# Mutating an antibody Fv against a P-II family nitrogen regulator

The target, a bacterial P-II family nitrogen regulator: MAVVLLAIVLGDSKGLEEILEGFLELGIQGATVLQAEGMGEFLSEEVPIFAGLRSLFPGRDGRHRLILSVTERTKAQEAVAIVERTVGPLDGRGAGIAFTLPVESLWGLAREL

The starting antibody Fv: VH: EVKLEESGGGLVQPGGSMKLSCAASGFNFKRRNMDWVRQSPEKGLEWVAEIASEARDNAIHYAESVKGRFTVSRDDSKSSVYLQMNSLRAEDTGIYYCSGLLSRYWGQGTLVTVSA VL: QVVLTQSPGIMSASPGEKVTITCSASSSGGLFYWFQQKPGTSPKLWIYSTSSLESGVPARFRGSGSGTSYSLTISRMEAEDAATYYCQQLGIYYSTFGGGTKLEIK

Structure prediction before any mutation:
Amino acid sequence: MAVVLLAIVLGDSKGLEEILEGFLELGIQGATVLQAEGMGEFLSEEVPIFAGLRSLFPGRDGRHRLILSVTERTKAQEAVAIVERTVGPLDGRGAGIAFTLPVESLWGLAREL
Amino acid sequence: EVKLEESGGGLVQPGGSMKLSCAASGFNFKRRNMDWVRQSPEKGLEWVAEIASEARDNAIHYAESVKGRFTVSRDDSKSSVYLQMNSLRAEDTGIYYCSGLLSRYWGQGTLVTVSA
Amino acid sequence: QVVLTQSPGIMSASPGEKVTITCSASSSGGLFYWFQQKPGTSPKLWIYSTSSLESGVPARFRGSGSGTSYSLTISRMEAEDAATYYCQQLGIYYSTFGGGTKLEIK
Repeated sequence: MAVVLLAIVLGDSKGLEEILEGFLELGIQGATVLQAEGMGEFLSEEVPIFAGLRSLFPGRDGRHRLILSVTERTKAQEAVAIVERTVGPLDGRGAGIAFTLPVESLWGLAREL
Repeated sequence: EVKLEESGGGLVQPGGSMKLSCAASGFNFKRRNMDWVRQSPEKGLEWVAEIASEARDNAIHYAESVKGRFTVSRDDSKSSVYLQMNSLRAEDTGIYYCSGLLSRYWGQGTLVTVSA
Repeated sequence: QVVLTQSPGIMSASPGEKVTITCSASSSGGLFYWFQQKPGTSPKLWIYSTSSLESGVPARFRGSGSGTSYSLTISRMEAEDAATYYCQQLGIYYSTFGGGTKLEIK
């Protein structure tokens, strides 16, 4: 079956546990979550001339999250539906983005996919 | 073990009001969306309303057929969801279920009969 | 709002027959589920995530589909499969059920 890398970039950690619980309920058995920093957040913290940007756009916990999961294409599409049910439509500002990349070769849990 | 238990149904006259309750256990209630779904012989299963988890600030959505007449609410401290039904009509007659965890779990249902 | 059209509304099948129930959505998106319901009981999740069988569902059941077209198939009808089947699309804000398919055993 078609296997993809699902990548989801969220603007904060709100709803993350709900998303991961929903993934399990869809049969997506694994995901890796990374803490990440967005360009605007980085510039406002690390470059003094942009420090004022933080006060204009206050974040909830100030940190992006990157969720990575290798799964079947149909499950990835439904995983995005879970994300949107949890945090709202991704095409809204500040919610996040999601995309898939085809997986050419896979080592590890391929037998279960 | 997940349990959902509806209560509060009964007989009511057209134009009347009734409040349904659903008690939940066995999962982290405040993190999950909860739905009301009703069933009648004429229409089968019909989604009524959803109240979202705290991640969506408990956002609420209604089916068009009940908008303005029904109000859903939740009390996370009691792991309960409620459906206040006003201006009831004969077509609101049916079995009312609460459901959760992406429609995986349903209660036993509570019967609402709207009859003169 | 999305409309789900199930077909057929009622059908009969003999033991051993292949059964196919279809569900057509007016727009794509969301999660797609099938439920089985027998008289006097609550609906039971039968197929989730388009094609995944809920625990305890016999292997003769299959779900498939994408976009706006979905189906539930029974490879060989058995008496215990007689029930009403509903499809559901679970969207971001709203949910919709199909009108149901009553499947009877001949």

The site spanned two target helices, one carrying E17, E18, E21, E25 and L26, the other E78, I82 and R85, plus the loop at P89. It was largely acidic, with some hydrophobic patches. Binder residues are prefixed H: (heavy) or L: (light) and numbered sequentially along each chain, while target residues have no prefix. Every structure and outcome here was computed, and no binding was measured.

## 1. Candidate H:N33W

The first mutation was H:N33W, and the predicted result was stronger binding. In CDR-H1, asparagine had only grazed R85. Tryptophan lay against it and hydrogen-bonded to E18, probably helping because an indole offers both a broad face and a donor. H:R56 also settled against R85, although H:E50 lost its salt bridge there. The mutation was kept.

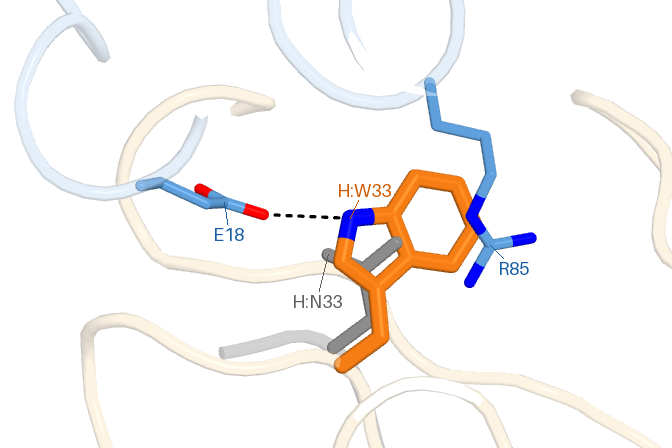
H:N33W beside E18 and R85, with the old side chain gray, the new one orange and target residues blue. Dashes in these pictures mark polar contacts in a single prediction; the text follows the consensus of the predictions, so the two can differ.

## 2. Candidate L:L90W

L:L90W was predicted to leave the binder less able to bind. Both leucine and tryptophan rested against R85 from CDR-L3, but the larger ring may have crowded its neighbours. H:W33 lost its bond to E18, and H:R56 let go of R85. A restored H:E50 salt bridge and new H:L101 contact with E25 did not compensate.

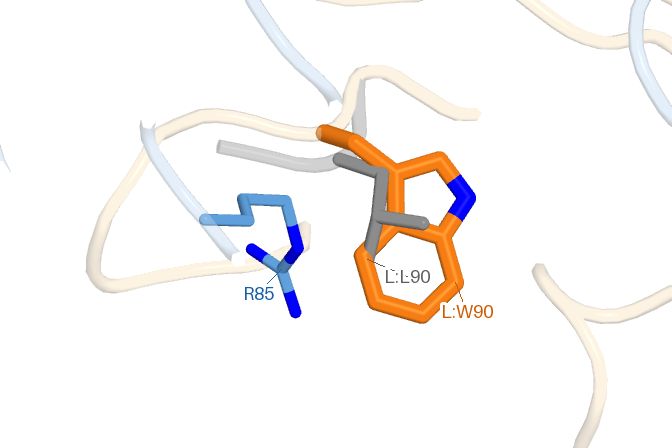
L:L90W beside R85.

## 3. Candidate L:Y33L/L:Y48L/L:I92Y

Modelled engagement of the target waned with L:Y33L/L:Y48L/L:I92Y. In CDR-L3, L:Y92 extended isoleucine's contact with E84 and R85 to G88 and P89, and framework L:L48 still met L26. However, L:L33 lost tyrosine's faint touch on L26, L:L31 left I82, and H:R56 released R85. No single mutation could be blamed.

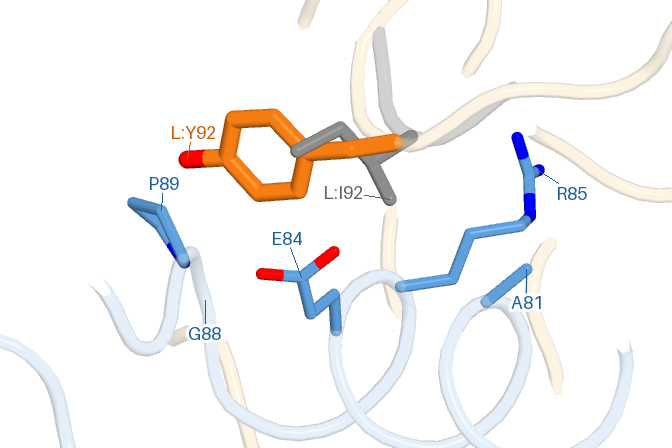
L:I92Y with A81, E84, R85, G88 and P89.

## 4. Candidate H:L101A

With H:L101A, the complex was expected to form less readily. This CDR-H3 leucine had only brushed E25, and alanine made no lasting contact. H:R56 again lost its hold on R85. The leucine may have supported the loop's shape, since its own contact explained little.

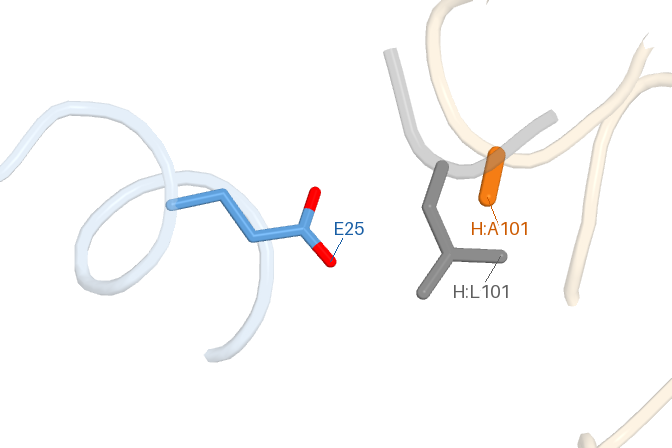
H:L101A near E25.

## 5. Candidate H:S53K/L:Y33F/L:T50R

The H:S53K/L:Y33F/L:T50R variant was predicted to bind far worse. In CDR-H2, lysine lay against E18 without serine's hydrogen bond, and L:F33 lost the light touch on L26. In CDR-L2, arginine gave up threonine's contact with T74 but gained a salt bridge to E78 and a hydrogen bond to Q77. Adding positive charge against an acidic surface was not enough, though the individual effects could not be separated.

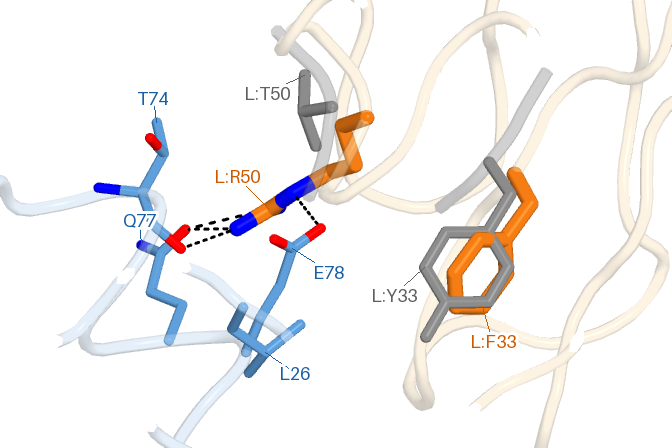
L:T50R and L:Y33F with L26, T74, Q77 and E78.

## 6. Candidate H:R31Q/L:Y33W/L:L90F

Next came H:R31Q/L:Y33W/L:L90F, for which the prediction was impaired binding. In CDR-H1, glutamine replaced arginine's salt bridges to E17 and E21 with a hydrogen bond to E17. L:W33 leaned on L26 while L:L31 lost that contact, and L:F90 met R85 as leucine had. Either the lost charge pairing or the added bulk might have been responsible.

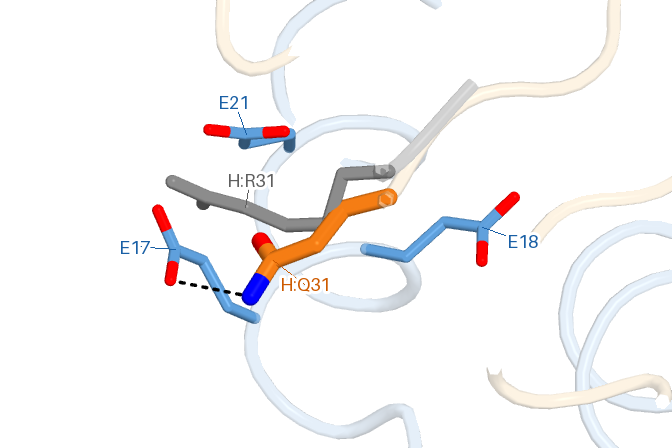
H:R31Q with E17, E18 and E21.

## 7. Candidate H:A55D

H:A55D left the binder much less able to bind, according to the model. The CDR-H2 alanine had hydrogen-bonded to K14 through the backbone. The variant could not be placed reliably, so its contacts were unknown. A carboxylate near E18 may have been repelled, despite the nearby lysine.

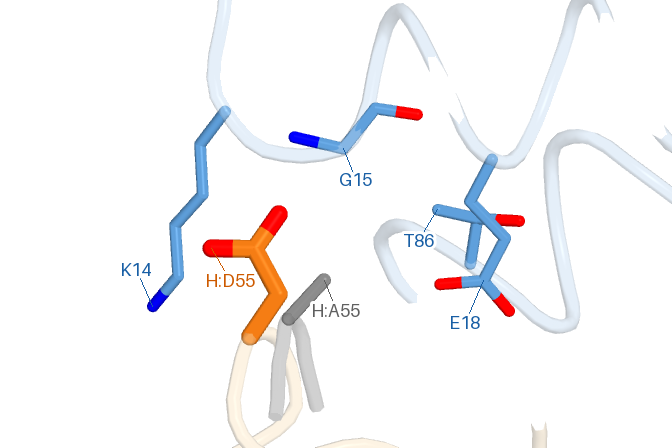
H:A55D laid onto the earlier design's pose, with K14, G15, E18 and T86.

## 8. Candidate H:R31E/L:S49Q/L:Y93R

Predicted engagement fell steeply with H:R31E/L:S49Q/L:Y93R, and no dependable pose emerged. Previously, H:R31 had paired with E17 and E21, L:S49 had hydrogen-bonded to K75 and E78, and L:Y93 had rested on P89. A glutamate facing other glutamates was a plausible culprit, but it was never tested alone.

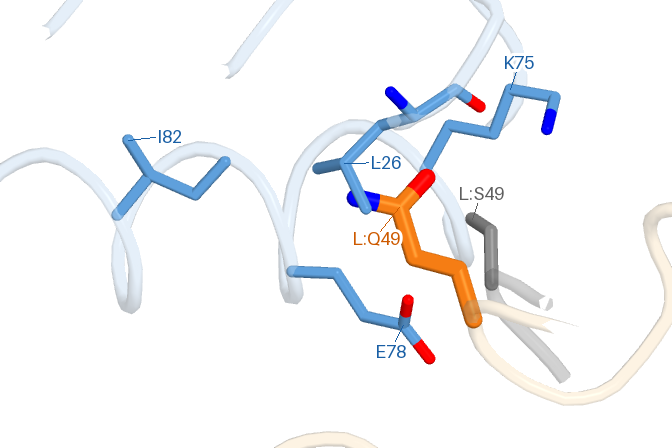
L:S49Q laid onto the earlier design's pose, with L26, K75, E78 and I82.

## 9. Candidate H:E50I/L:L31M/L:S49R

After H:E50I/L:L31M/L:S49R, the complex was expected to form much less readily. H:I50 only skimmed R85, as glutamate had. In CDR-L1, methionine kept E78 and A81 but lost leucine's hydrophobic partners L26 and I82. L:R49 bonded to Q77 in place of K75 and E78. The binder shifted, losing the H:R32 salt bridge to E21 and the H:R56 grip on R85, so the cost may have been spread widely.

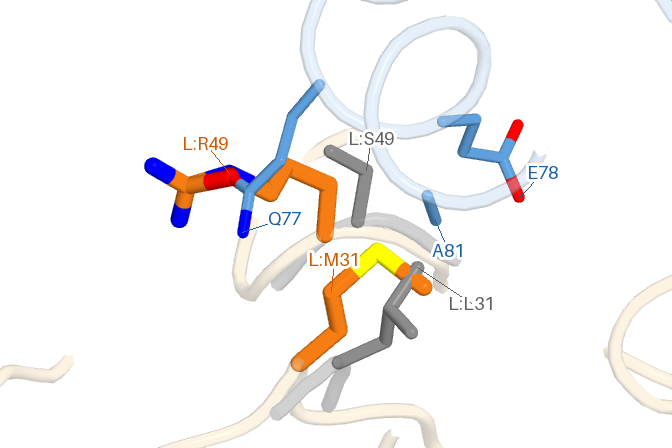
L:L31M and L:S49R with Q77, E78 and A81, the old binder laid onto the new pose.

## 10. Candidate L:T50A

The L:T50A variant was predicted to bind better. Threonine had sat against T74 and hydrogen-bonded to E78, whereas alanine hardly reached either. The contacts did not explain the gain, though a smaller residue may have eased the fit of CDR-L2 in this pose. It joined H:N33W in the best design so far.

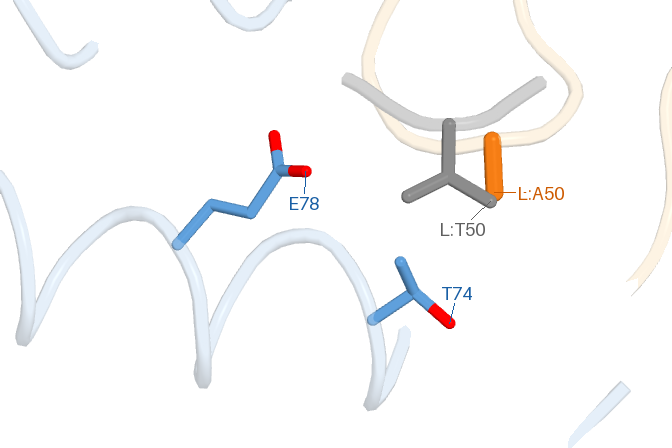
L:T50A with T74 and E78.

## 11. Candidate H:R31F/H:A52L/H:S103G

The binder then received H:R31F/H:A52L/H:S103G, and predicted binding was enhanced. Phenylalanine gave up the salt bridges to E17 and E21 and lay across E17, E18 and E21, presumably on their aliphatic stems. H:L52 just reached R85, where alanine had made no steady contact. Position H:103 stayed off the target, though glycine could have loosened CDR-H3.

The pose shifted. H:N28 bonded to E21, H:W33 met I82, and H:E50 regained its salt bridge to R85. The H:R32 bridge to E21 was lost, as were the hydrogen bonds from H:W33 to E18 and from H:R56 to R85. All three mutations were carried forward, with the credit shared.

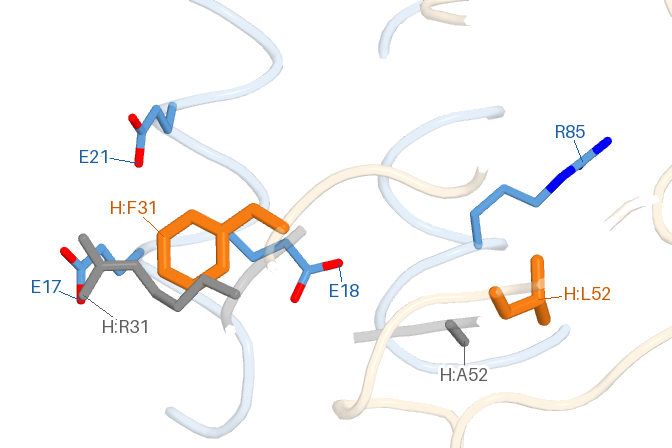
H:R31F and H:A52L with E17, E18, E21 and R85.

## 12. Candidate L:Y33R

L:Y33R was predicted to leave the binder far less able to bind. In the best design so far, this CDR-L1 tyrosine lay against E78 and hydrogen-bonded to it. Arginine, despite its complementary charge, did neither and merely grazed L26. The binder moved, parting H:L101 from L26 and H:L102 from E78. The rigid ring and its hydroxyl had probably helped anchor the pose.

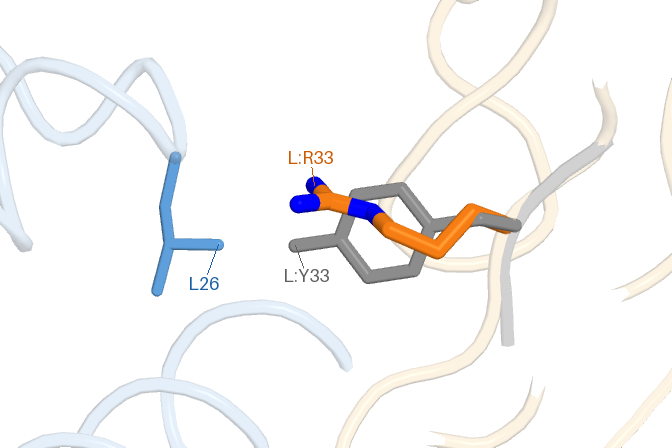
L:Y33R near L26, the old binder laid onto the new pose.

## 13. Candidate H:F27K/L:Y48N/L:S51Y

Computed engagement dropped sharply with H:F27K/L:Y48N/L:S51Y. L:Y48 had covered T74, K75 and E78 and hydrogen-bonded to K75, but asparagine reached only E78. H:K27 and L:Y51 lost their predecessors' marginal contacts, with E25 and with R73 and T74 respectively. L:S49 also lost its bond to the T74 backbone. Removing the framework tyrosine looked costliest, though that was not isolated.

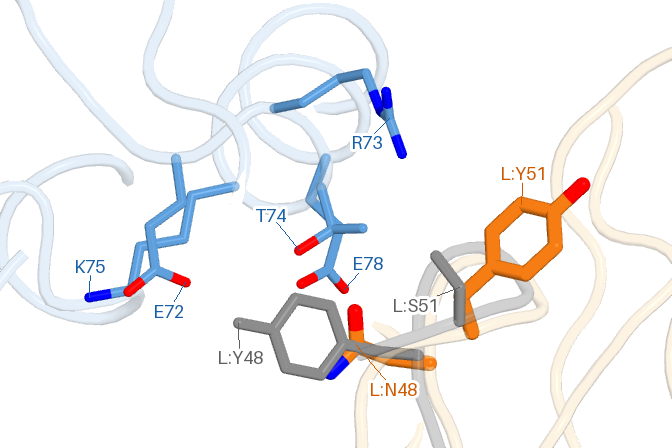
L:Y48N and L:S51Y with E72, R73, T74, K75 and E78.

## 14. Candidate L:Y33T

With L:Y33T, the modelled complex formed far less readily. Threonine kept a hydroxyl but made no steady target contact, probably being too short to reach E78. The pose shifted, H:L101 left L26, and both H:L102 and H:R104 moved from E78 to E25. As with arginine, losing this tyrosine seemed to unseat CDR-H3.

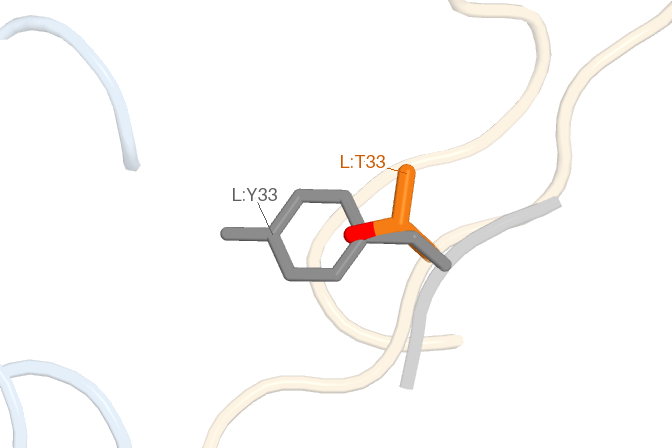
L:Y33T, the old binder laid onto the new pose, with no target residue close enough to draw.

## 15. Candidate H:L101N/H:L102H/L:I92K

The H:L101N/H:L102H/L:I92K variant was predicted to bind worse. Asparagine largely gave up leucine's contact with E25 and L26. H:H102 kept E78, adding a hydrogen bond to it and contact with L26. L:K92 formed a salt bridge with E84 but lost P89. The new polar bonds may not have repaid the lost hydrophobic packing.

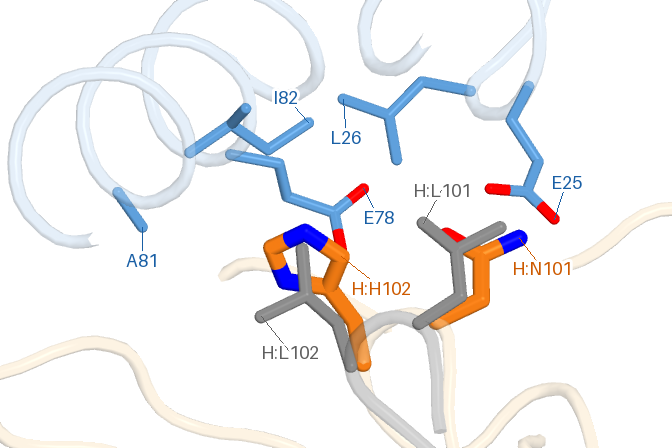
H:L102H and H:L101N with E25, L26, E78, A81 and I82.

## 16. Candidate L:A50T

The reversion L:A50T had no clear net effect on predicted binding. Neither residue made steady contact with the target, suggesting that alanine's earlier advantage belonged to the earlier pose. Alanine was retained.

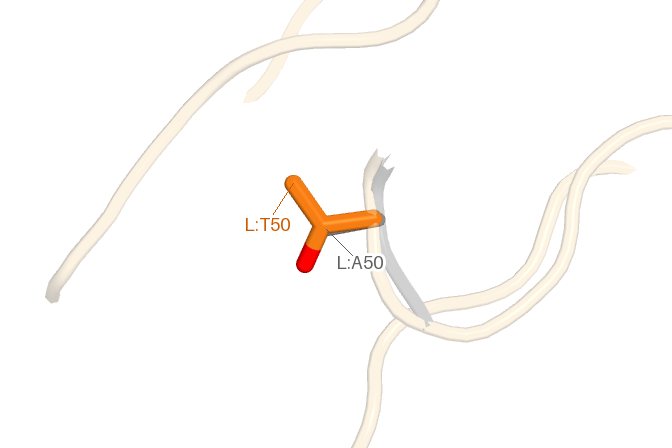
L:A50T, with no target residue close enough to draw.

## The best design and what the predictions favor

Candidate 11 was the overall best, carrying H:R31F/H:N33W/H:A52L/H:S103G/L:T50A. It had a confidently modelled interface and was predicted to bind far better than the starting Fv.

Its sequences: VH: EVKLEESGGGLVQPGGSMKLSCAASGFNFKFRWMDWVRQSPEKGLEWVAEILSEARDNAIHYAESVKGRFTVSRDDSKSSVYLQMNSLRAEDTGIYYCSGLLGRYWGQGTLVTVSA VL: QVVLTQSPGIMSASPGEKVTITCSASSSGGLFYWFQQKPGTSPKLWIYSASSLESGVPARFRGSGSGTSYSLTISRMEAEDAATYYCQQLGIYYSTFGGGTKLEIK

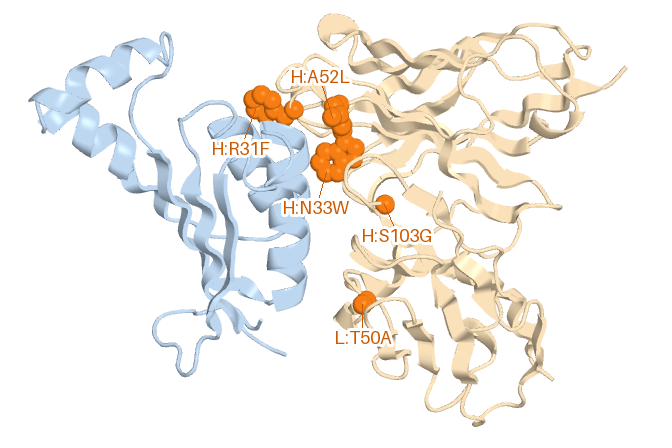
The final complex, with the target pale blue, the binder pale orange and side chains that differ from the start as orange spheres.

The predictions favor aromatic side chains across this charged surface. The clearest cases, supported by single mutations, are tryptophan at H:33, against I82 and R85, and tyrosine at L:33, bonded to E78. Mutations made in groups also point to phenylalanine at H:31 over E17, E18 and E21, and tyrosine at L:48 along T74, K75 and E78.

Around these, the models favor leucines at H:101 and H:102 against E25, L26 and E78, and hydrophobic L:I92 and L:Y93 at P89. Salt bridges join H:R32 to E25, H:E50 to R85 and H:R104 to E78, while H:R56 lies along T86 to G88. Small residues appear to suit H:53, H:55, L:49 and L:50.

The predictions argue against aspartate at H:55, tryptophan at L:90, shrinking H:L101, replacing L:Y33, and probably an acid at H:31. They also give little support to adding arginine or lysine simply because the target is acidic, since every candidate that did so was predicted to bind worse.